# Fitting a minibinder to HlyU

How does a small helical protein hold on to a surface that is part greasy and part polar? Our site, on the transcriptional activator HlyU, mixes exposed hydrophobic side chains with charged residues and strand backbone. Covering hydrocarbon generally pays, but a polar group stripped of its water needs a new partner.

The target sequence is: MSFLKRLFGGGSSEAPAAKTTASDPVDYKGFSIQATPFQEGGQYQTCGVIRKEIGGETKEYRFIRADRFTSVDDATDITLRKAKQLVDEQGERLFQ

Our 92-residue starting binder is: SLSKEAYRYAAKAARYEKRKDYTKSEKYRNKLYQLAYENGIPISVAKFIFEVALLYVGPEPVENEDEEIKDPELEKIVAEILQIALYLRANQ

Here is the predicted structure of the unmutated complex.
């Protein structure tokens, strides 16, 4: 029961929009990156968004990782580091 | 359907993981996790689905990235996992 409760019941009945934590956006090489971790099972799930204005349109790439942290600051820090790595490796290809 | 999409992403993520194409494995894992997020399914459930897919899907060559992976047993198991997840959320 404990394993199944952590696997299936770790999520609350609350909608993801009930999370209260989003970092200030950070400019990185012409992209705007923002950590948006959300609580799941008493920990913070890594979640972030990469945006850029291209041709008058705002392009957006959301990424979610399996990593979880007890501290929202740790989740935020790791999320922003991963976002920078994604921009470095793929750049605008993220939006394809 | 939700279960069919989850199955397709998990199977592809597992296939590319087994072939050590970690960039494409991560691509399909992200699609799986985003699908779960959008549908209120815990990411832990989506991770479990991927781990189960690793037990069923082998490193067969991928000729076309759009190529369908055919694994009826995995498809059934993914559907069952998601049914349980949705049931537990509805009964809280």
């Amino acid at each position: 029961m404990s394993f199944l409760k952590r696997l299936f019941g770790g999520g609350s009945s609350e909608a993801p929009a009930a999370k209260t934590t989003a970092s200030d956006p950070v400019d990185y090489k012409g992209f705007s990156i923002q950590a948006t971790p959300f609580q799941e099972g008493g920990q913070y799930q890594t979640c972030g968004v990469i945006r850029k204005e291209i041709g008058g349109e705002t392009k957006e790439y959301r990424f979610i990782r399996a990593d979880r942290f007890t501290s929202v600051d740790d989740a935020t820090d790791i999320t922003l580091r991963k976002a920078k790595q994604l921009v470095d490796e793929q750049g605008e290809r993220l939006f394809q | 359907s939700l279960s069919k999409e989850a199955y397709r992403y998990a199977a592809k993520a597992a296939r590319y993981e087994k072939r050590k194409d970690y960039t494409k494995s991560e691509k399909y894992r992200n699609k799986l996790y985003q699908l779960a997020y959008e549908n209120g399914i815990p990411i832990s459930v989506a991770k479990f689905i991927f781990e189960v897919a690793l037990l069923y899907v082998g490193p067969e060559p991928v000729e076309n990235e759009d190529e369908e992976i055919k694994d009826p047993e995995l498809e059934k198991i993914v559907a069952e996992i998601l049914q349980i997840a949705l049931y537990l959320r509805a009964n809280q």

Every structure and outcome here is computed, so each verdict comes from a prediction and none from an experiment. Mutations are always in the binder, and each trial is built on and compared with the best design so far, the current lead.

## 1. Gln34 to Asp and Val45 to Ile

Gln34, on binder helix 2, grazes target Arg62 and Ile64, while Val45, on helix 3, rests against target Leu7 and Phe8. Together these mutations make predicted binding far weaker, and we keep the starting design.

No reliable bound structure emerges. Aspartate is a poor helix former and isoleucine may crowd its neighbors, but we cannot tell which matters.

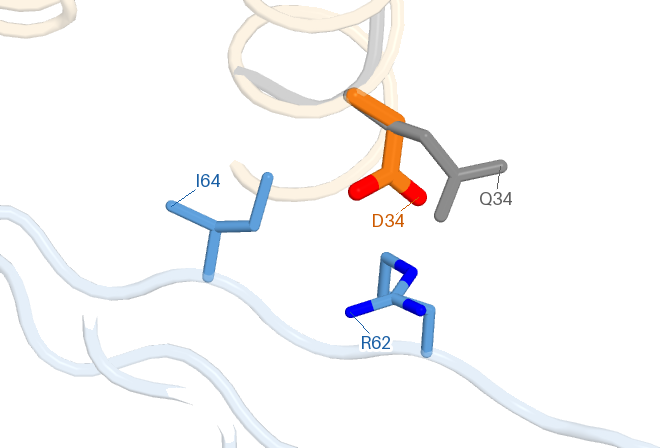
Gln34 to Asp overlaid on the earlier pose near target Arg62 and Ile64, with the old side chain gray, the new one orange and target residues blue. Throughout, dashed lines are the polar contacts of just the one model drawn; the text follows the consensus of the predictions, so the two can differ.

## 2. Tyr33 to Trp and Ile84 to Lys

Tyr33, on helix 2, covers target Ile64 and Ala66, and Ile84, on helix 4, meets target Phe8. Bearing both mutations, the binder is predicted to bind much less strongly, so neither stays.

Its placement becomes uncertain. The larger ring may not fit, or lysine may bring an unwelcome charge to a hydrophobic contact.

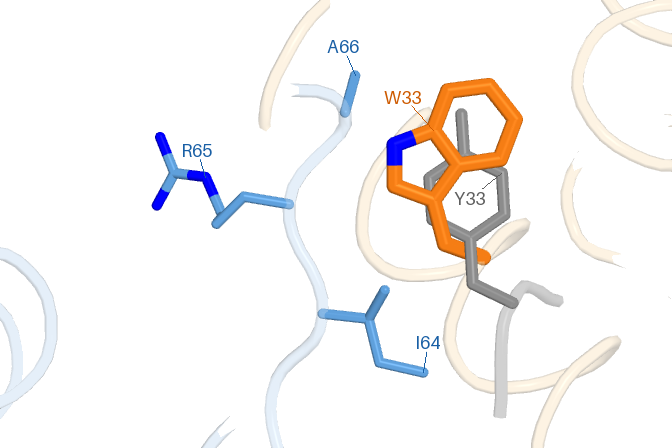
Tyr33 to Trp beside target Ile64, Arg65 and Ala66.

## 3. Asn30 to Val and Tyr33 to Arg

Asn30, on helix 2, hydrogen-bonds to target Tyr61 and the backbone of Arg62 and Ile64, and leans on Phe63. Binder Tyr33 lies one turn along, over target Ile64 and Ala66. Introduced together, these mutations severely impair modelled binding and are dropped.

There is no dependable pose to inspect. Valine's side chain cannot hydrogen-bond, and arginine replaces an aromatic ring with a charge, so either could be responsible.

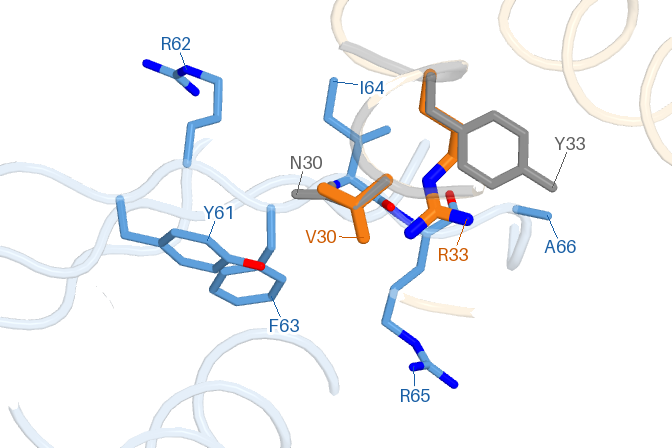
Asn30 to Val and Tyr33 to Arg overlaid on the earlier pose, along target Tyr61 through Ala66.

## 4. Thr23 to Ile and Leu88 to Tyr

Thr23, on helix 2, has no lasting target contact, and Leu88, on helix 4, touches target Phe8. Grafting this pair onto the current lead improves its predicted grip, and both carry forward.

Ile23 reaches target Gln90, and Tyr88 spreads across target Leu4, Lys5 and Phe8. Elsewhere, binder Gln34 gains a hydrogen bond to the backbone of target Arg62, while binder Glu26 sits near the similarly charged target Glu89. Broader packing plausibly explains the gain, though neither mutation can claim it alone.

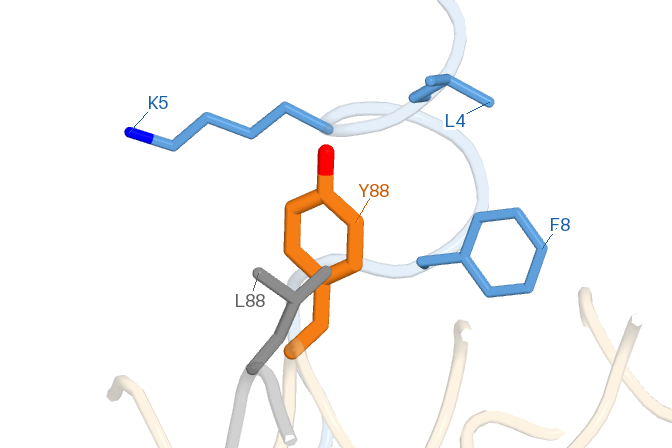
Leu88 to Tyr with target Leu4, Lys5 and Phe8.

## 5. Ile23 to Ala and Ala85 to Gly

Ile23 contacts target Gln90, and Ala85, on helix 4, sits against target Phe8. Trimming both makes computed binding weaker, so the lead stands.

Ala23 has no stable partner, Gly85 only skims Phe8, and binder Tyr33 and Gln34 lose packing against target Ala66 and Arg62, respectively. Lost contact is a likely cause, and glycine may also loosen the helix.

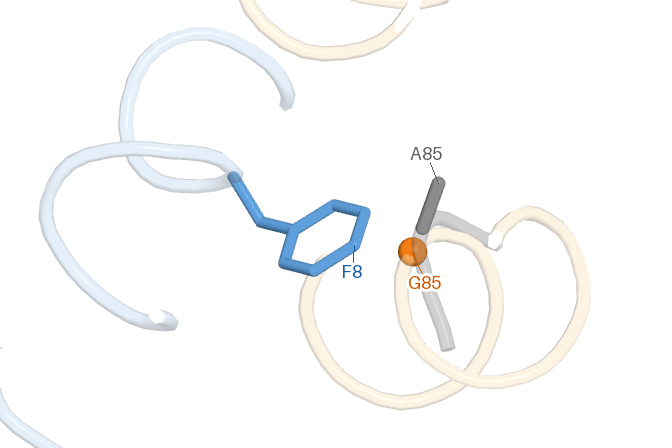
Ala85 to Gly next to target Phe8.

## 6. Ile41 to Tyr

Ile41 lies in the loop between binder helices 2 and 3, without a consistent target partner. With tyrosine here, the binder is expected to bind about as strongly, and we retain isoleucine.

The ring just brushes target Gly11, and binder Tyr37 picks up target Arg62. Apparently these additions are too marginal to matter.

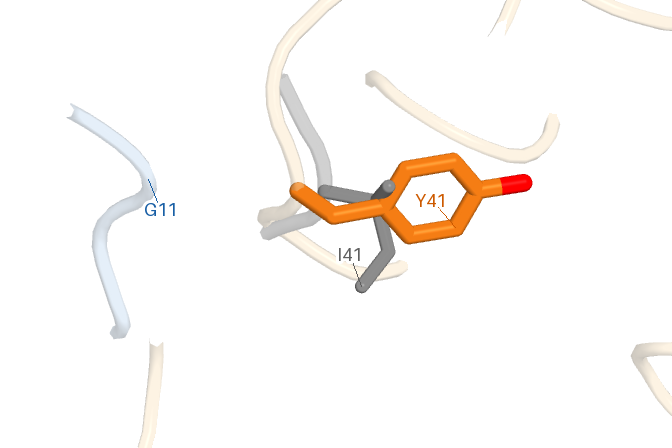
Ile41 to Tyr near target Gly11.

## 7. Pro42 to Val

Next in that loop, Pro42 rests on target Gly11. Valine, when introduced here, has essentially no effect on predicted binding, so proline stays.

Val42 lies against target Glu40 instead, which looks like one modest contact traded for another.

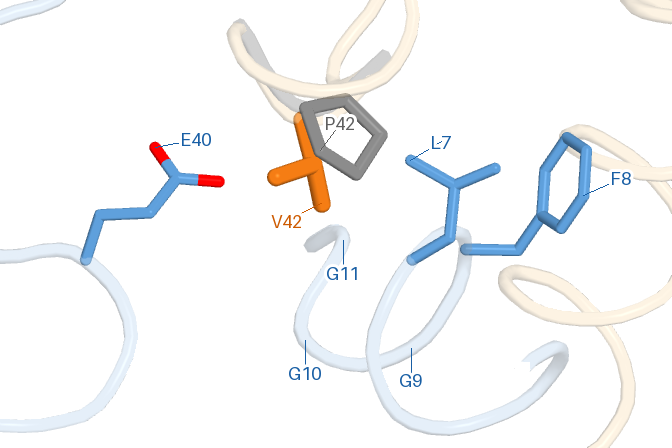
Pro42 to Val with target Leu7 through Gly11 and Glu40.

## 8. Gln92 to His

Gln92, the binder's C-terminal residue, lightly touches target Gly11 and Ser12. Placing histidine on the current lead leaves its modelled grip about the same, and it is not adopted.

His92 still only grazes Gly11. Binder Pro42 and Val45 gain contacts with target Phe8 and Leu7, respectively, while binder Tyr33 loses target Ala66. The chain end probably contributes little.

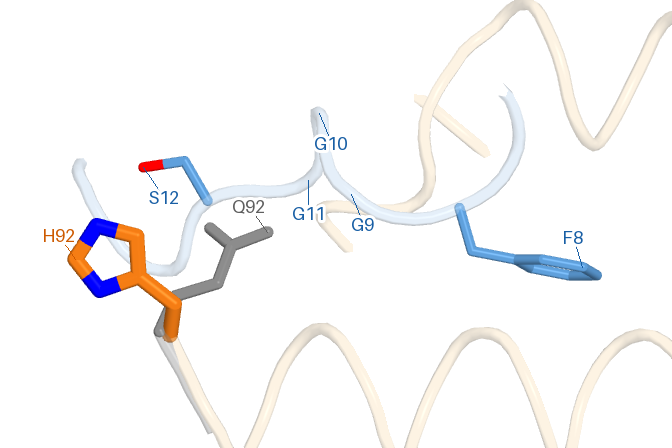
Gln92 to His beside target Phe8 through Ser12.

## 9. Glu26 to Trp and Tyr37 to Val

Both sit on helix 2. Glu26 forms a salt bridge with target Lys82, close to target Glu89, and Tyr37 nestles among target Pro16, Phe38 and Ile64. The pair makes predicted binding far weaker and is discarded.

The complex cannot be modelled with confidence. Valine may be too short to replace the tyrosine ring, or tryptophan too bulky for its position.

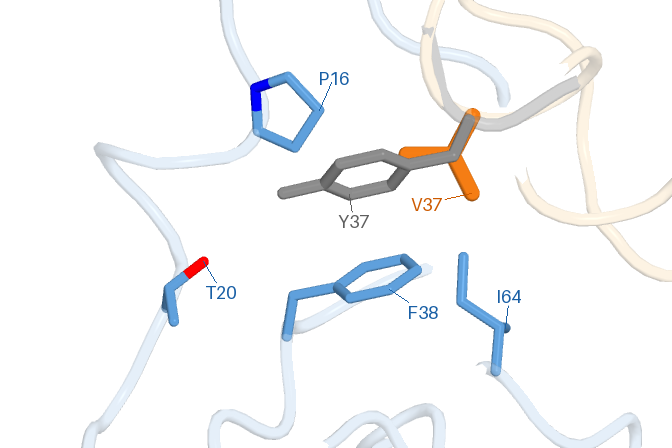
Tyr37 to Val overlaid on the earlier pose among target Pro16, Thr20, Phe38 and Ile64.

## 10. Glu26 to Gly

Now we remove only the side chain that pairs with target Lys82. Bearing glycine, the binder has roughly unchanged predicted affinity, and the lead keeps Glu26.

Gly26 makes no lasting contact, while binder Pro42 and Arg89 gain packing on target Phe8 and Ser12, respectively. The salt bridge seems dispensable, perhaps because repulsion from target Glu89 offsets it. Its loss alone is therefore unlikely to explain trial 9.

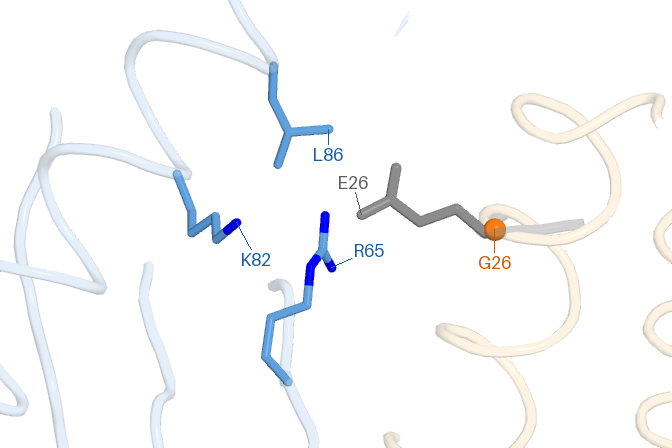
Glu26 to Gly with target Arg65, Lys82 and Leu86.

## 11. Asn30 to Ala

We return to the amide that hydrogen-bonds to target Tyr61 and the adjoining strand backbone. Introduced alone, alanine greatly impairs computed binding, so Asn30 remains.

No trustworthy pose results, but this time the mutation is isolated. An amide can both donate and accept hydrogen bonds, which suits exposed backbone. Neither alanine nor the valine of trial 3 can do so with its side chain, suggesting that these bonds anchor the interface.

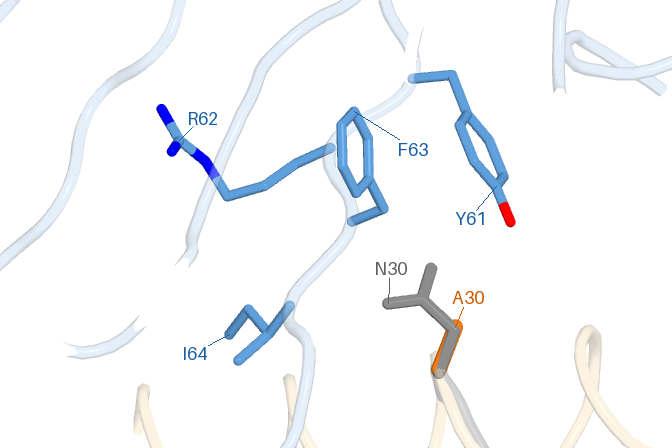
Asn30 to Ala overlaid on the earlier pose against target Tyr61 through Ile64.

## 12. Gln34 to Met

In the current lead, Gln34 lies against target Arg62 and hydrogen-bonds to its backbone. Grafting in methionine tightens the predicted grip, and this variant becomes the lead.

Met34 gives up the hydrogen bond but packs against both Arg62 and Ile64 of the target. A flexible, nonpolar chain probably suits the hydrocarbon parts of those residues, a reading that also fits the aspartate result in trial 1.

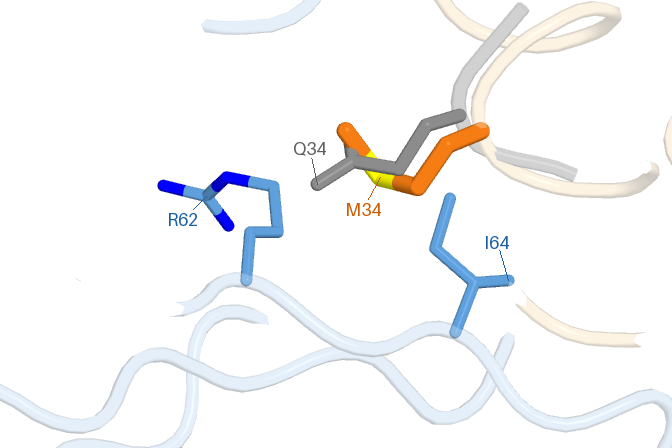
Gln34 to Met with target Arg62 and Ile64.

## 13. Tyr88 to Val

Tyr88 now touches target Leu4 and Phe8. Valine makes predicted binding little different, and tyrosine stays.

Val88 keeps only Phe8, while binder Ile23 regains contact with target Gln90. The large ring appears optional here, a caution against crediting it alone for trial 4.

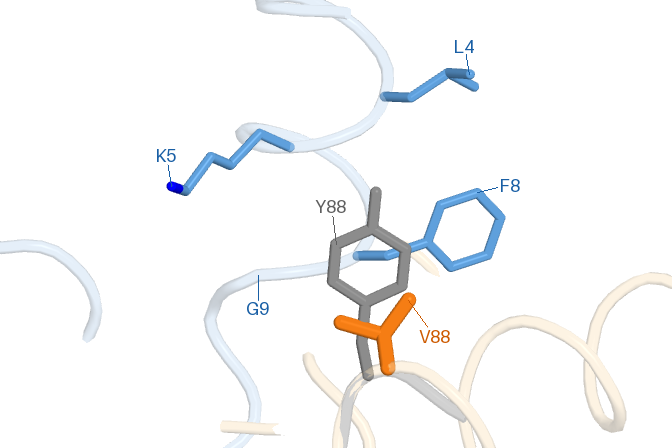
Tyr88 to Val near target Leu4, Lys5, Phe8 and Gly9.

## 14. Tyr33 to Asp and Tyr88 to Ile

Tyr33 covers target Ile64 and Ala66, and Tyr88 covers target Leu4 and Phe8. With both replaced, the binder is expected to bind far less strongly, and the lead is unchanged.

We get no credible bound arrangement. Since position 88 tolerates the similar valine, suspicion falls on Asp33, a charge facing hydrophobic surface, although this trial does not isolate it.

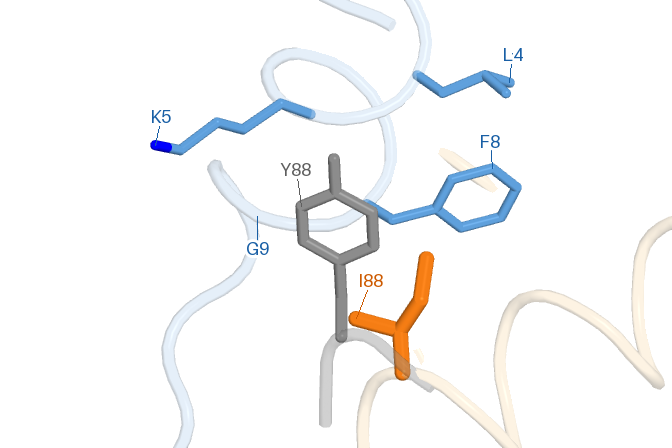
Tyr88 to Ile near target Leu4, Lys5, Phe8 and Gly9.

## 15. Val45 to Gly and Gln92 to Arg

Val45 contacts target Phe8, and Gln92 now touches target Gly11 and hydrogen-bonds to its backbone. Introduced together, these mutations have no clear effect on modelled binding, and neither is kept.

Gly45 only skims target Leu7 and Phe8, and Arg92 bonds to the backbone of target Ser12. Binder Phe48 and Tyr88 add contacts with target Phe3 and Gly9, respectively, which may compensate for the missing valine.

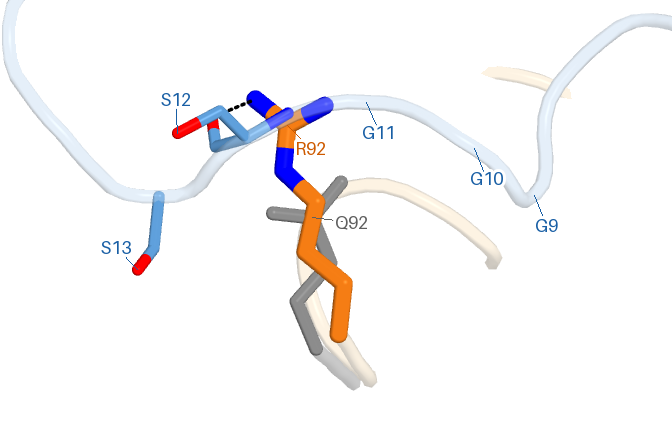
Gln92 to Arg alongside target Gly9 through Ser13.

## 16. Phe48 to Val and Ala85 to Lys

Phe48, on helix 3, presses on target Leu7, and Ala85 on target Phe8. Grafting both mutations onto the current lead loosens its predicted grip, so we set them aside.

Neither new side chain holds a contact, and the binder shifts. Its Ser44 loses a hydrogen bond to target Leu7, and its Val45 and Ile81 leave target Phe8. The smaller side chain, the added charge or both probably disrupt this hydrophobic cluster.

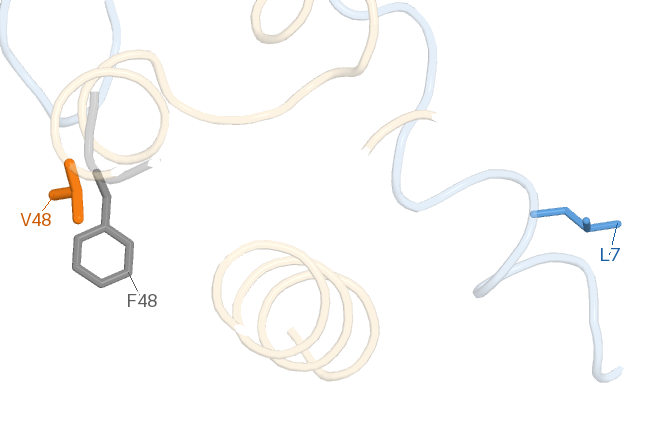
Phe48 to Val beside target Leu7.

## 17. Arg29 to Gln and Ser44 to Ala

Arg29, on helix 2, has no regular target partner, while Ser44, on helix 3, hydrogen-bonds to the backbone of target Leu7. The pair makes predicted binding stronger, and both are kept.

Gln29 also lacks a partner. Ala44 loses the serine's bond, and its backbone bonds to target Glu40, as Ser44's did in the starting design. These contacts do not readily explain the gain or tell us which mutation supplies it.

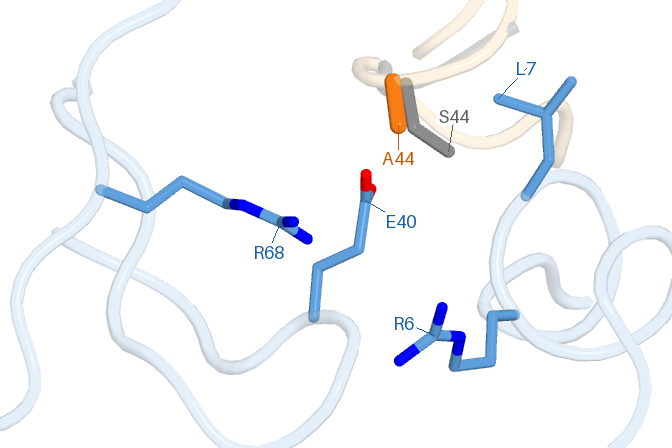
Ser44 to Ala with target Arg6, Leu7, Glu40 and Arg68.

## What this target wants

The best design comes from trial 17 and combines Thr23 to Ile, Arg29 to Gln, Gln34 to Met, Ser44 to Ala and Leu88 to Tyr. Its interface is confidently modelled, and its predicted binding is far better than the starting design's.

Its sequence is: SLSKEAYRYAAKAARYEKRKDYIKSEKYQNKLYMLAYENGIPIAVAKFIFEVALLYVGPEPVENEDEEIKDPELEKIVAEILQIALYYRANQ

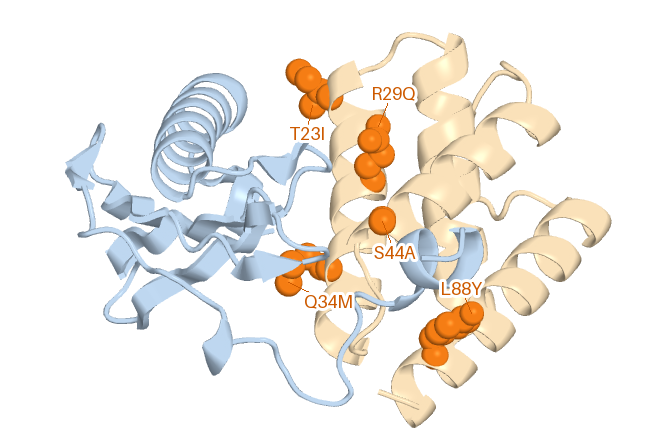
The final complex, with the target pale blue, the binder pale orange and side chains that differ from the start as orange spheres.

Along the target strand from Tyr61 to Ile64, the predictions favor a hydrogen-bonding amide with hydrophobic packing beside it. The clearest evidence is for binder Asn30 and Met34. Tyr33 and Tyr37 also look worth keeping, though they change only in paired mutations. Binder Ile43 and Lys47 add contacts nearby but remain untested.

Around target Leu7 and Phe8, the predictions favor a nonpolar cradle, formed by binder Val45, Phe48, Ile81, Ile84, Ala85 and Tyr88, with room for smaller residues at 88 and perhaps 45. Binder positions 26, 41, 42 and 92 each tolerate at least one replacement without a clear gain.

Above all, the predictions argue against removing the Asn30 amide. More tentatively, they disfavor charge at binder positions 33, 34, 84 and 85, and smaller side chains at 37, 48 and 85.